# Reading a filarial FERM protein's surface through mutations in a minibinder

A phenylalanine stands out from one helix of the target, and the starting binder gathers hydrophobic side chains from both of its own helices around it. The target is a FERM domain-containing protein from Filarioidea, possibly just one domain of it, and the binder has 90 residues. All structures and binding effects here are computed predictions, and none has been measured.

Target sequence: MQQHNVNQIDARAYFLEILEKWPNFGTTFFFVHNVVDGNEQTGECLLAVNKHGIKVITVKDREEILKIALTEIISTNRYSTQQGVFLDIKVGNQYRNRNITICTEQGTEISRLLGQYIYVDSENRAFITGIEQQELRI

Starting binder: MLSKKELLKLFMETLVEVQTEQVANALDAMGDIDSDLVALFPFGPDLKNLVAFMRKKGKKITRKEIKKILEKAAEENKDLFEKIADKYLQ

The two are predicted to dock like this:
Amino acid sequence: MQQHNVNQIDARAYFLEILEKWPNFGTTFFFVHNVVDGNEQTGECLLAVNKHGIKVITVKDREEILKIALTEIISTNRYSTQQGVFLDIKVGNQYRNRNITICTEQGTEISRLLGQYIYVDSENRAFITGIEQQELRI
Amino acid sequence: MLSKKELLKLFMETLVEVQTEQVANALDAMGDIDSDLVALFPFGPDLKNLVAFMRKKGKKITRKEIKKILEKAAEENKDLFEKIADKYLQ
Repeated sequence: MQQHNVNQIDARAYFLEILEKWPNFGTTFFFVHNVVDGNEQTGECLLAVNKHGIKVITVKDREEILKIALTEIISTNRYSTQQGVFLDIKVGNQYRNRNITICTEQGTEISRLLGQYIYVDSENRAFITGIEQQELRI
Repeated sequence: MLSKKELLKLFMETLVEVQTEQVANALDAMGDIDSDLVALFPFGPDLKNLVAFMRKKGKKITRKEIKKILEKAAEENKDLFEKIADKYLQ
């Protein structure tokens, strides 16, 4: 009886890990008024946030214009001006970085969600590294 | 150890359960602007057709309707779940 339930729990967990790799599974979408990336400004977009990172998809043409991995996200900063409420996302690596500015009232929730995914991702990477080190016994 | 038939049932039911809630929540967040973006979820074409049909009728899409479409799509793609079950059993 309990062994059958344990087997179902284990198999379900295995399957859920596979599902989480499927495109857009587990994605949270935020409507944003515009996105600025360098000299390019794009109107209304959807910001797609999941465990793999961020995508920006235009509302008008349904075009993916930006894809950022979690590991490329350096920081976020929220601020307000007379023109609206904004979220800056600093992206890049040690050699180059840039800010992407998003006009949105949901900057706090976006930042919180990104922080949660980055934290989980960093713990998963540390766990995998630890297992590999245990097997270096030659 | 679960049989392949038991794994298949479990995997298909798990997908339908979890994805029904994800699709329902996404549609609530996106409103009318999102019928084409629903196509980005697993089984996207079936979901897009459902959204387009119900929008044309002026009706709200319920969790029951989403579940029914996903159950049908999962059954039509049974080979996918069989491959996952085979890998789990090896």

That phenylalanine is the target's Phe15, with Arg12 on the same helix. Beyond it lie a target loop bearing Trp22, Asn24 and Phe25, and a strand bearing Phe29. Each variant mutates the running best, initially the starting binder, and is compared with it.

## E6T

Q: As a quick check on E6T, is the prediction a gain, a loss or a wash?

A: A wash. The binder's Glu6, in the first helix, only grazes the target's His4, and threonine only grazes Gln8. Elsewhere, binder Met30 gains contact with target Leu46, while binder Leu10 loses target Arg12. Position 6 seems too peripheral for this swap to matter, and Glu6 stays.

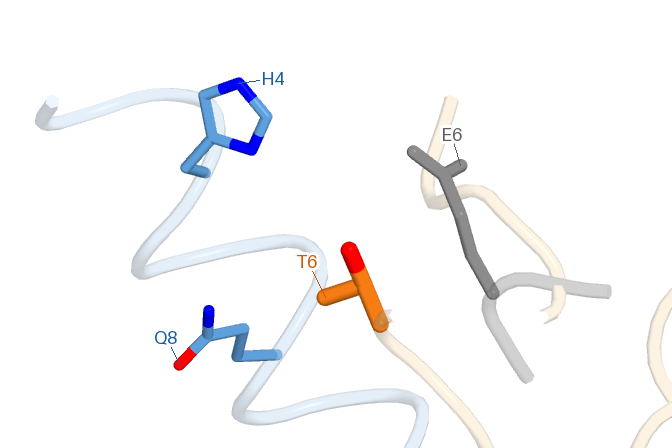
E6T beside the target's His4 and Gln8, with the old side chain gray, the new one orange and target residues blue. Here and below, any dashes link polar atoms that lie close in one sampled model; some don't hold up in repeat predictions, and the text doesn't count them.

## V18D

Q: What is the expected effect of V18D on binding?

A: It is expected to diminish binding. Val18, on the binder's first helix, rests against the target's Phe25. With aspartate, the binder cannot be placed reliably, so its new contacts are unknown. A charge probably pays a price for shedding water beside an aromatic ring. Val18 is kept.

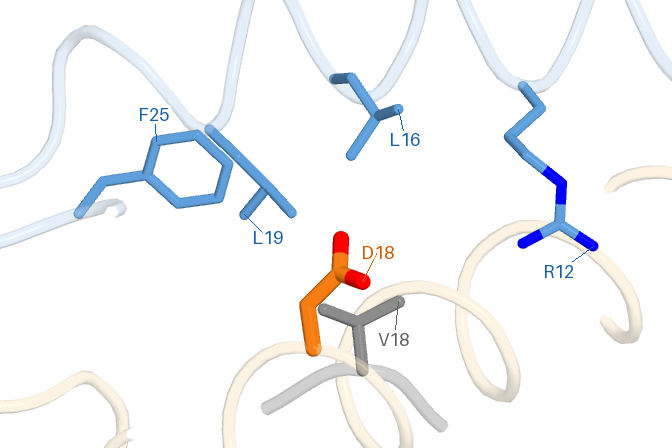
V18D with the target's Arg12, Leu16, Leu19 and Phe25.

## L15V

Q: Does L15V make the binder hold the target better?

A: No, predicted binding stays about the same. Leucine and valine at this first-helix position both meet the target's Phe15 and Leu19, so the smaller hydrophobic group apparently suffices. The binder's Thr14 loses its hydrogen bond to target Arg12, and its Asp36 stops nestling against target Arg62, with no evident net cost. Leu15 remains.

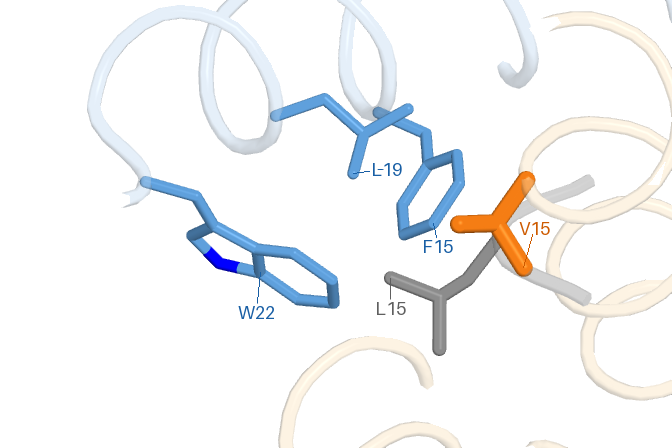
L15V with the target's Phe15, Leu19 and Trp22.

## M30I

Q: How does M30I affect the computed favourability of binding?

A: It goes up sharply. Met30, late in the binder's first helix, touches the target's Phe29, whereas isoleucine also reaches Phe30 and Leu46. The binder's Asp34 gains a salt bridge to target Arg62, and its Leu40 meets Ile57 and Arg62, though its Asp36 loses close contact with that arginine.

A compact, β-branched side chain may seat this region better than flexible methionine. M30I joins the running best.

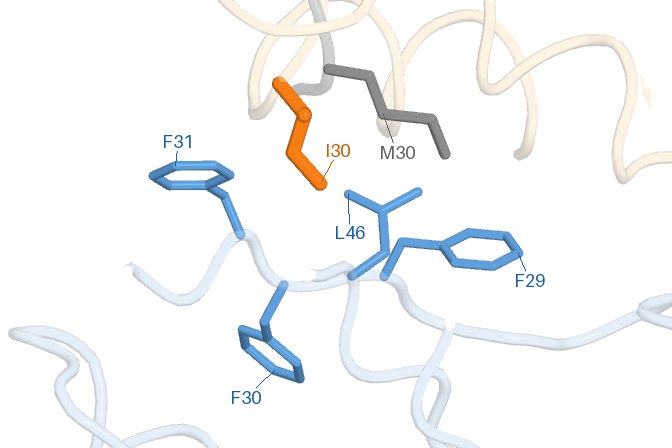
M30I with the target's Phe29, Phe30, Phe31 and Leu46.

## D34E

Q: If we make D34E, do we lose predicted affinity?

A: Yes, it falls steeply. Asp34, in the loop after the binder's first helix, lies against the target's Val59 and pairs with Arg62. Glutamate loses the salt bridge and hardly reaches Val59. The binder's Ile30 also loses target Phe30 and Leu46, and its Ile33 loses Phe31.

The charge is unchanged, so the extra methylene probably misplaces the carboxylate in this particular arrangement. Asp34 stays in the running best.

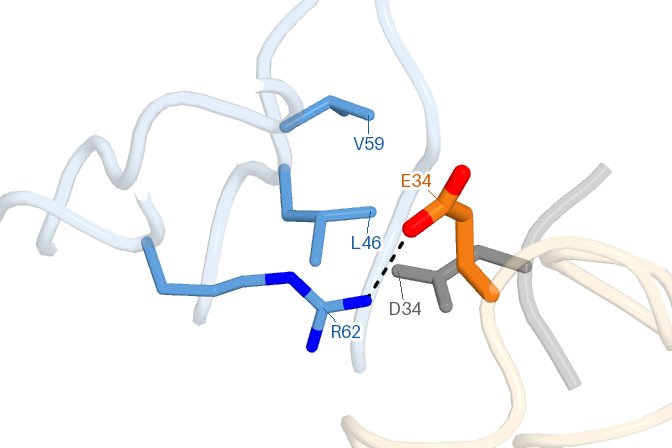
D34E with the target's Leu46, Val59 and Arg62.

## P42Q

Q: Would swapping the running best for the P42Q variant improve modelled binding?

A: Yes, it is an improvement. Pro42, in the binder's first strand, leans on the target's Trp22, while glutamine lies against Asn24. The binder also repositions. Its Ile30 leaves target Phe29, Phe30 and Leu46 for Glu109, and forms a backbone hydrogen bond to Arg112. Its Ala29 meets target Gln116.

Glutamine's amide suits a polar neighbour, and removing proline frees the backbone, but the benefit may come from the new seating as a whole. P42Q is carried forward.

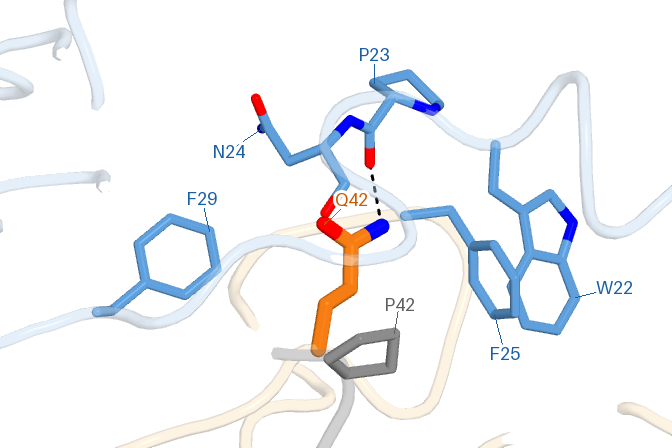
P42Q with the target's Trp22, Asn24 and Phe25, the old binder overlaid on the new pose.

## I30L

Q: Is I30L predicted to be a gain, a loss or a wash?

A: A large loss. The binder's Ile30 now engages the target's Glu109 and Arg112, but leucine holds no lasting contact. Neighbouring binder residues let go too: Ala29 of target Gln116, Asp32 of Arg112, and Leu37 of Glu109.

Leucine and methionine both fare worse than isoleucine, which suggests that branching close to the backbone matters more than hydrophobicity alone. Ile30 stays.

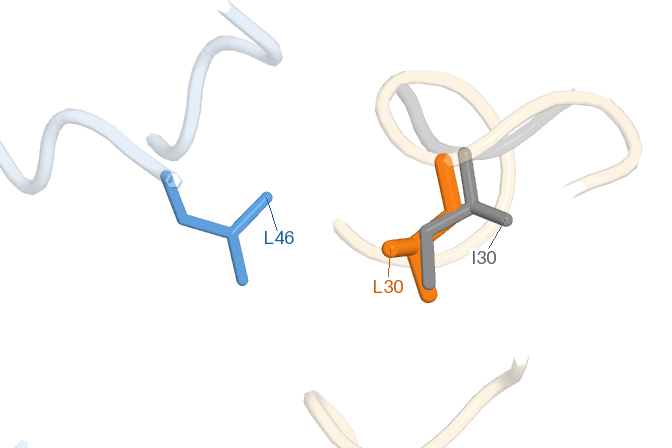
I30L with the target's Leu46, the old binder overlaid on the new pose.

## K87M

Q: What should we expect K87M to do to binding?

A: It is expected to diminish binding greatly. Lys87, on the binder's second helix, just brushes the target's Tyr14, as does methionine. Yet the binder moves: its Ala29 and Ile30 lose target Gln116, Glu109 and Arg112, while its Asp36 pairs with Arg62 and its Leu37 meets Leu46. The contacts at position 87 do not explain this. Lys87 is retained.

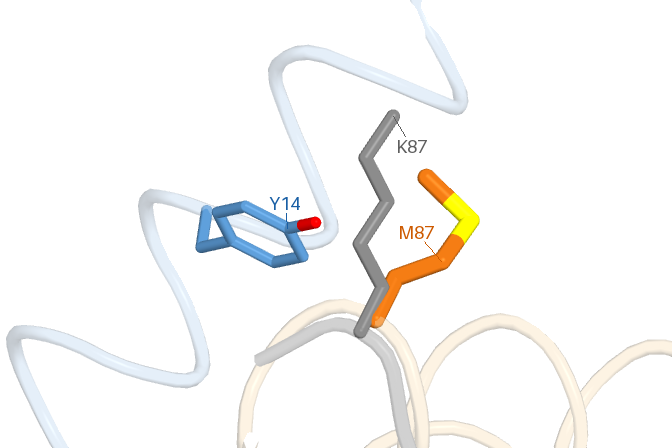
K87M with the target's Tyr14, the old binder overlaid on the new pose.

## K87E

Q: Does K87E make the binder bind better?

A: No, it is predicted to bind much worse. Glutamate, like lysine, only skims the target's Tyr14. The binder again slides off target Glu109, Arg112 and Gln116. Its Ala29 now meets target Phe29, its Ile30 meets Leu46, and its Leu40 backbone bonds to Asn24.

Both a neutral and an acidic replacement do poorly, so lysine's positive charge may matter indirectly, although no contact shows how. Lys87 stays.

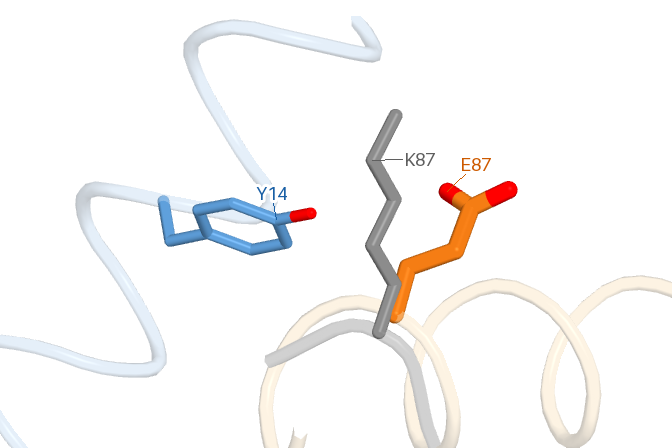
K87E with the target's Tyr14, the old binder overlaid on the new pose.

## F41R

Q: What happens to the computed favourability of binding with F41R?

A: It goes down a long way. Phe41, in the binder's first strand, sits against the target's Thr28, whereas arginine finds no stable partner. The binder shifts, losing Ala29's contact with target Gln116 and the backbone hydrogen bonds from its Ile30 and Asp32 to target Arg112. A flexible, charged chain probably cannot brace the strand as the flat ring does. Phe41 is kept.

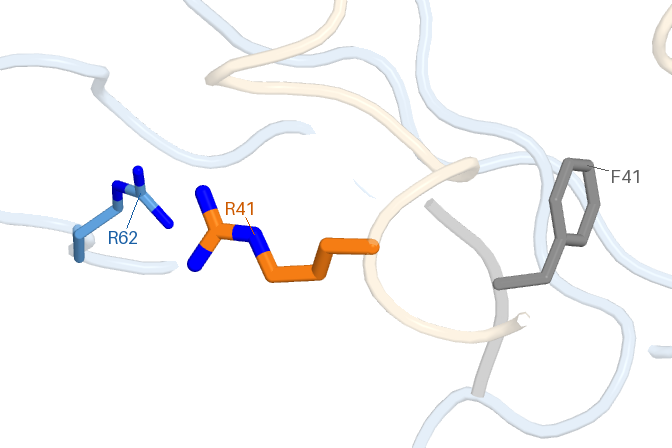
F41R with the target's Arg62, the old binder overlaid on the new pose.

## E6D and P45L

Q: If we make E6D and P45L together, do we lose predicted affinity?

A: Yes, it falls heavily. The binder's Glu6 grazes the target's His4, and its loop residue Pro45 rests on Trp22. Neither replacement keeps a hold on the target. As the binder moves, its Asp32 loses target Arg112, its Ile33 loses Glu109, and its Gln42 loses Asn24.

The tolerance of E6T makes the loss of proline's rigid ring the likelier cause, but neither mutation is tested alone. Both are dropped.

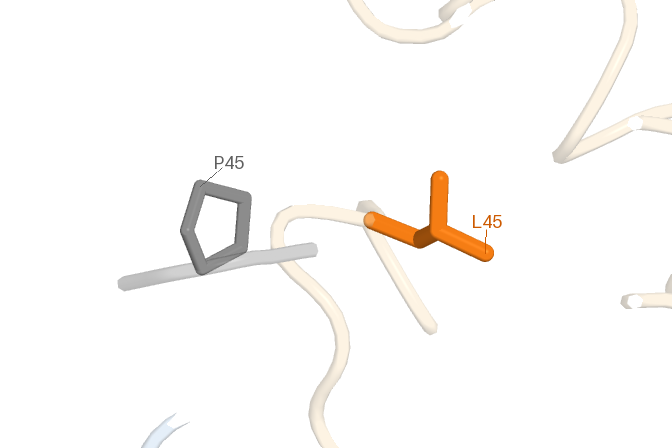
P45L with no target residue near enough to draw, the old binder overlaid on the new pose.

## E17L

Q: Would the E17L variant improve on the running best in modelled binding?

A: No, it is a major setback. Glu17, on the binder's first helix, forms a salt bridge with the target's Arg12. Leucine cannot pair with that charge, and no trustworthy placement of the binder emerges. The bridge plausibly helps hold the helix in register, and Glu17 stays.

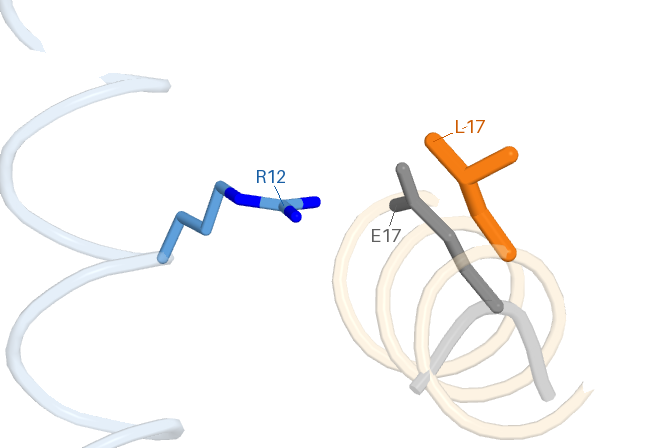
E17L with the target's Arg12, the variant overlaid on the earlier design's pose.

## Q42D

Q: Does Q42D come out as a predicted gain, loss or wash?

A: A large loss. The binder's Gln42 lies against the target's Asn24. Aspartate touches both Asn24 and Trp22 and hydrogen-bonds to the backbone of Phe25. The binder resettles, with its Gln22 bonding to the backbone of target Asn24 and its Asn25 and Ala26 engaging Phe29. However, its Ala29 and Ile30 give up target Gln116, Glu109 and Arg112.

Extra local contacts apparently do not repay leaving that target helix. Of the residues seen at position 42, glutamine seems to support that seating best, and it stays.

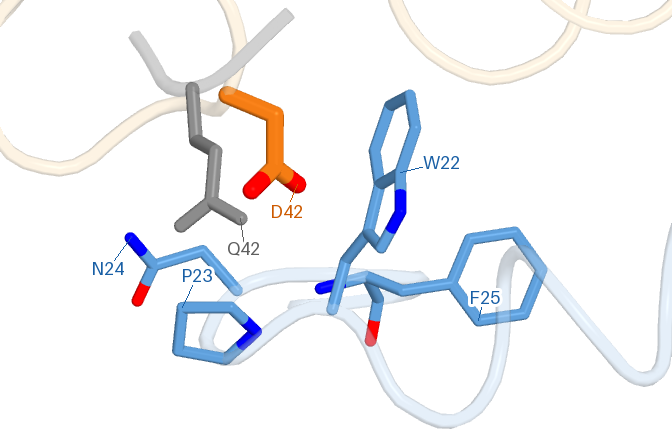
Q42D with the target's Trp22, Asn24 and Phe25, the old binder overlaid on the new pose.

## D34E and A39I

Q: What effect on binding is expected from D34E together with A39I?

A: They are expected to enhance binding. In the current arrangement, the binder's Asp34 has no settled partner. Glutamate reaches the target's Arg78 for a salt bridge, lies against and hydrogen-bonds to Thr108, and makes a backbone hydrogen bond to Glu109. In the binder's first strand, Ala39 only skims target Thr28 and Phe29, while isoleucine fits against Thr28 and Phe30.

Earlier, D34E broke an existing salt bridge, but here it has none to break and its length may help. Neither mutation is isolated on this background, so the credit cannot be divided. Both enter the running best.

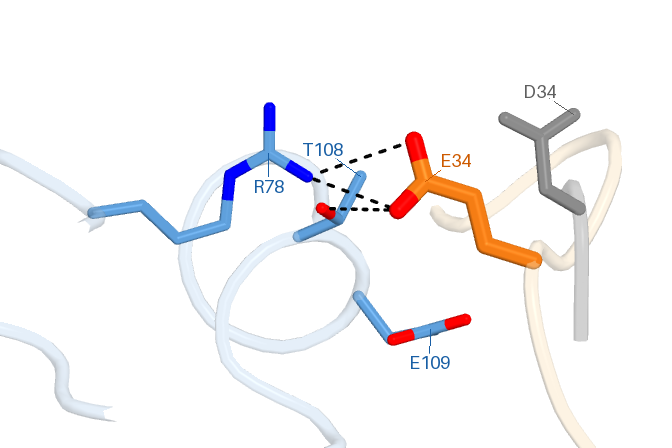
D34E with the target's Arg78, Thr108 and Glu109.

## L47A

Q: Does L47A make the binder grip the target more tightly?

A: No, predicted binding stays about the same. Leu47, in a binder loop, contacts the target's Phe29, Ile57 and Arg62, whereas alanine only brushes Pro23, Asn24 and Arg62. The binder's Lys48 gains a backbone hydrogen bond to target Arg62, and its Glu34 loses the bridge to Arg78. The new bond may compensate, but the contacts do not fully explain the tolerance. Leu47 remains.

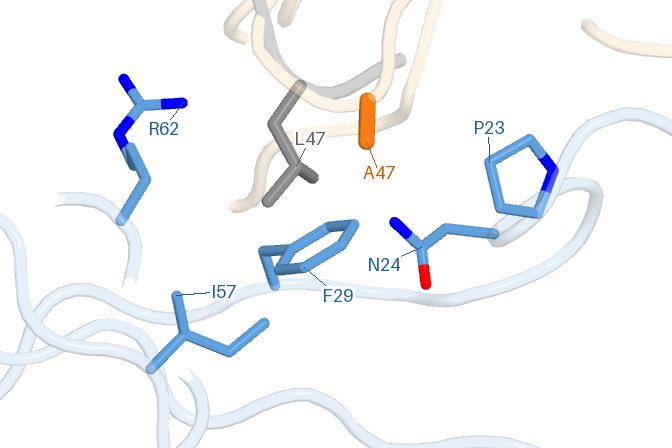
L47A with the target's Pro23, Asn24, Phe29, Ile57 and Arg62.

## L37S

Q: How does the computed favourability of binding respond to L37S?

A: It is essentially unaffected. Leu37, in the binder's first strand, sits against the target's Phe30 and Glu109. Serine touches Gln106 and hydrogen-bonds to Glu109. The binder's Phe41 gains target Gly26 and its Gln42 gains Thr27 and Phe29, while its Leu15 loses Phe25 and its Glu34 loses Thr108. This mixed surface seems to accept either a greasy group or a hydroxyl. Leu37 is kept.

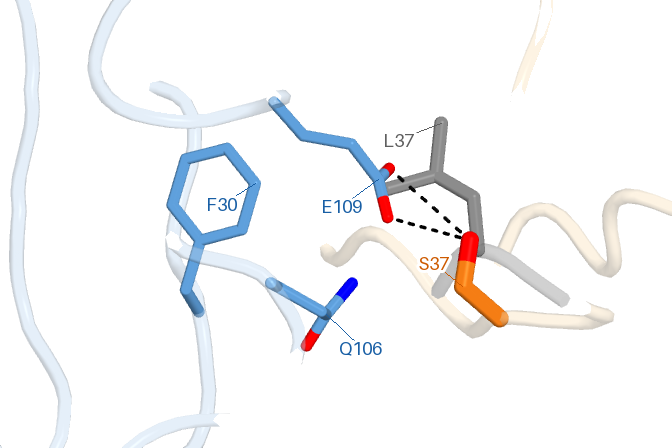
L37S with the target's Phe30, Gln106 and Glu109.

## L2M and F11Y

Q: If we make L2M and F11Y, do we lose predicted affinity?

A: Yes, it drops sharply. Leu2, at the binder's N-terminus, touches the target's Asn7 and Gln8, and Phe11, in its first helix, meets target Ala11 and Phe15. The variant's position on the target is too uncertain to read contacts from. Tyrosine's hydroxyl may be unwelcome in a hydrophobic patch, but methionine could also contribute. Neither is adopted.

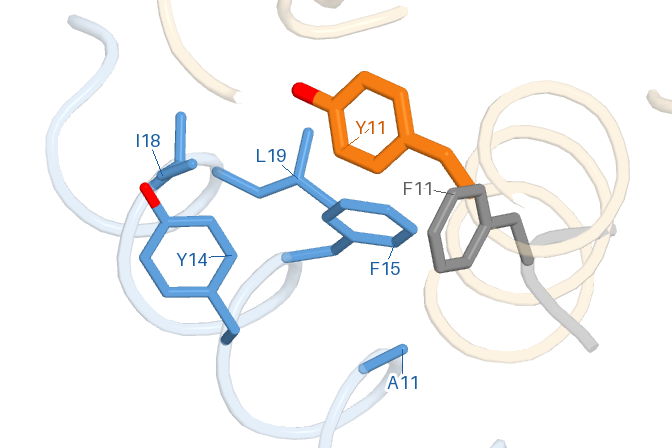
F11Y with the target's Ala11, Tyr14, Phe15, Ile18 and Leu19.

## V18I

Q: Would trading the running best for the V18I variant improve modelled binding?

A: No, it is a substantial setback. Isoleucine touches the target's Phe25 just as valine does, but the binder is displaced. Its Thr14 loses target Leu16, its Gln19 loses Phe25 and its Ala29 loses Gln116, despite new contacts from Ala29 to target Phe30 and Ile84 to Tyr14.

Taken with V18D, this suggests a snug nonpolar spot that tolerates neither charge nor added bulk. Val18 stays.

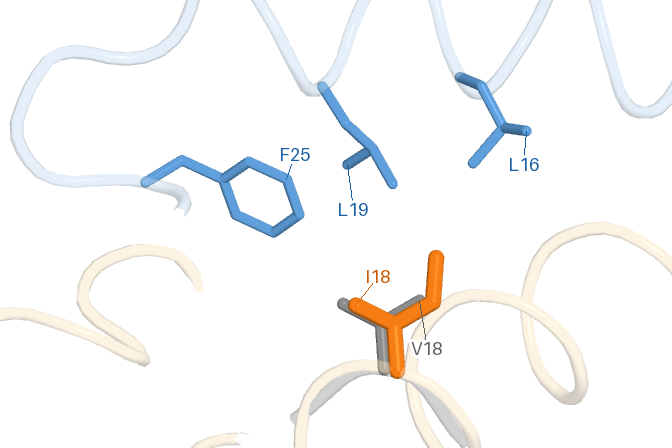
V18I with the target's Leu16, Leu19 and Phe25, the old binder overlaid on the new pose.

## T14H

Q: Is the prediction for T14H a gain, a loss or a wash?

A: A wash. Thr14, on the binder's first helix, hydrogen-bonds to the target's Arg12 and nestles among Arg12, Phe15 and Leu16. Histidine keeps the hydrogen bond and the Phe15 contact but gives up the rest. What it preserves appears to be enough, and the running best keeps Thr14.

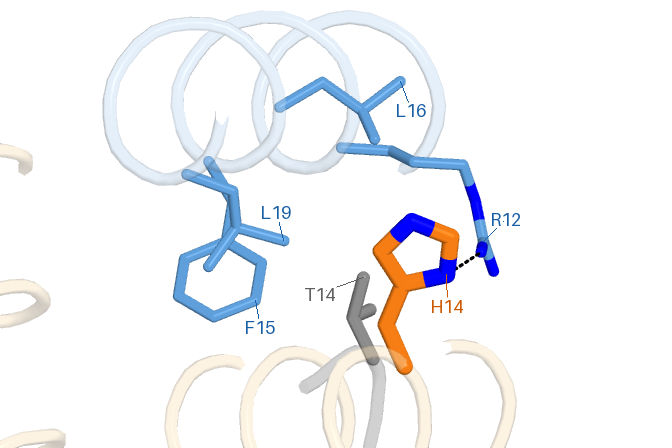
T14H with the target's Arg12, Phe15, Leu16 and Leu19.

## The final design and what the target wants

The best design overall carries M30I, D34E, A39I and P42Q. It is predicted to bind far better than the start, and its interface is modelled with confidence.

Final binder: MLSKKELLKLFMETLVEVQTEQVANALDAIGDIESDLVILFQFGPDLKNLVAFMRKKGKKITRKEIKKILEKAAEENKDLFEKIADKYLQ

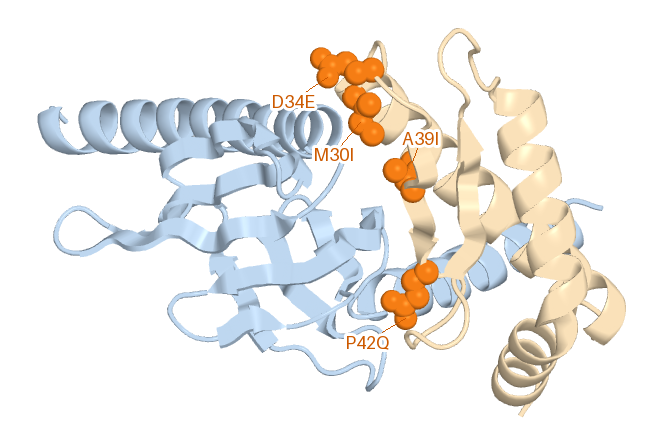
The final complex, with the target pale blue, the binder pale orange and the side chains that differ from the start as orange spheres.

The predictions favor a hydrophobic collar around the target's Phe15, supplied by the binder's Phe11, Leu15, Phe81 and Ile84, though the last two are untested. Beside it, they favor an acid at binder position 17 facing target Arg12, and a valine at 18 against target Phe25.

Along the target's stretch from Asn24 to Phe30, the favored binder strand offers a neutral amide at position 42 and a ring at 41, with Leu40 pairing its backbone to target Phe29. Isoleucine at 30 is favored, holding the binder against the target's Glu109 and Arg112. In that seating, glutamate at 34 and isoleucine at 39 are favored as a pair. Binder positions 6, 14, 15, 37 and 47 each tolerate a substitution.

The predictions argue against charge or extra bulk at binder position 18, leucine at 17 or 30, arginine at 41, aspartate at 42, and methionine or glutamate in place of Lys87. Above all, they favor keeping the binder on the target helix that bears Glu109, Arg112 and Gln116, since variants that slip from it fare much worse even when they gain contacts elsewhere.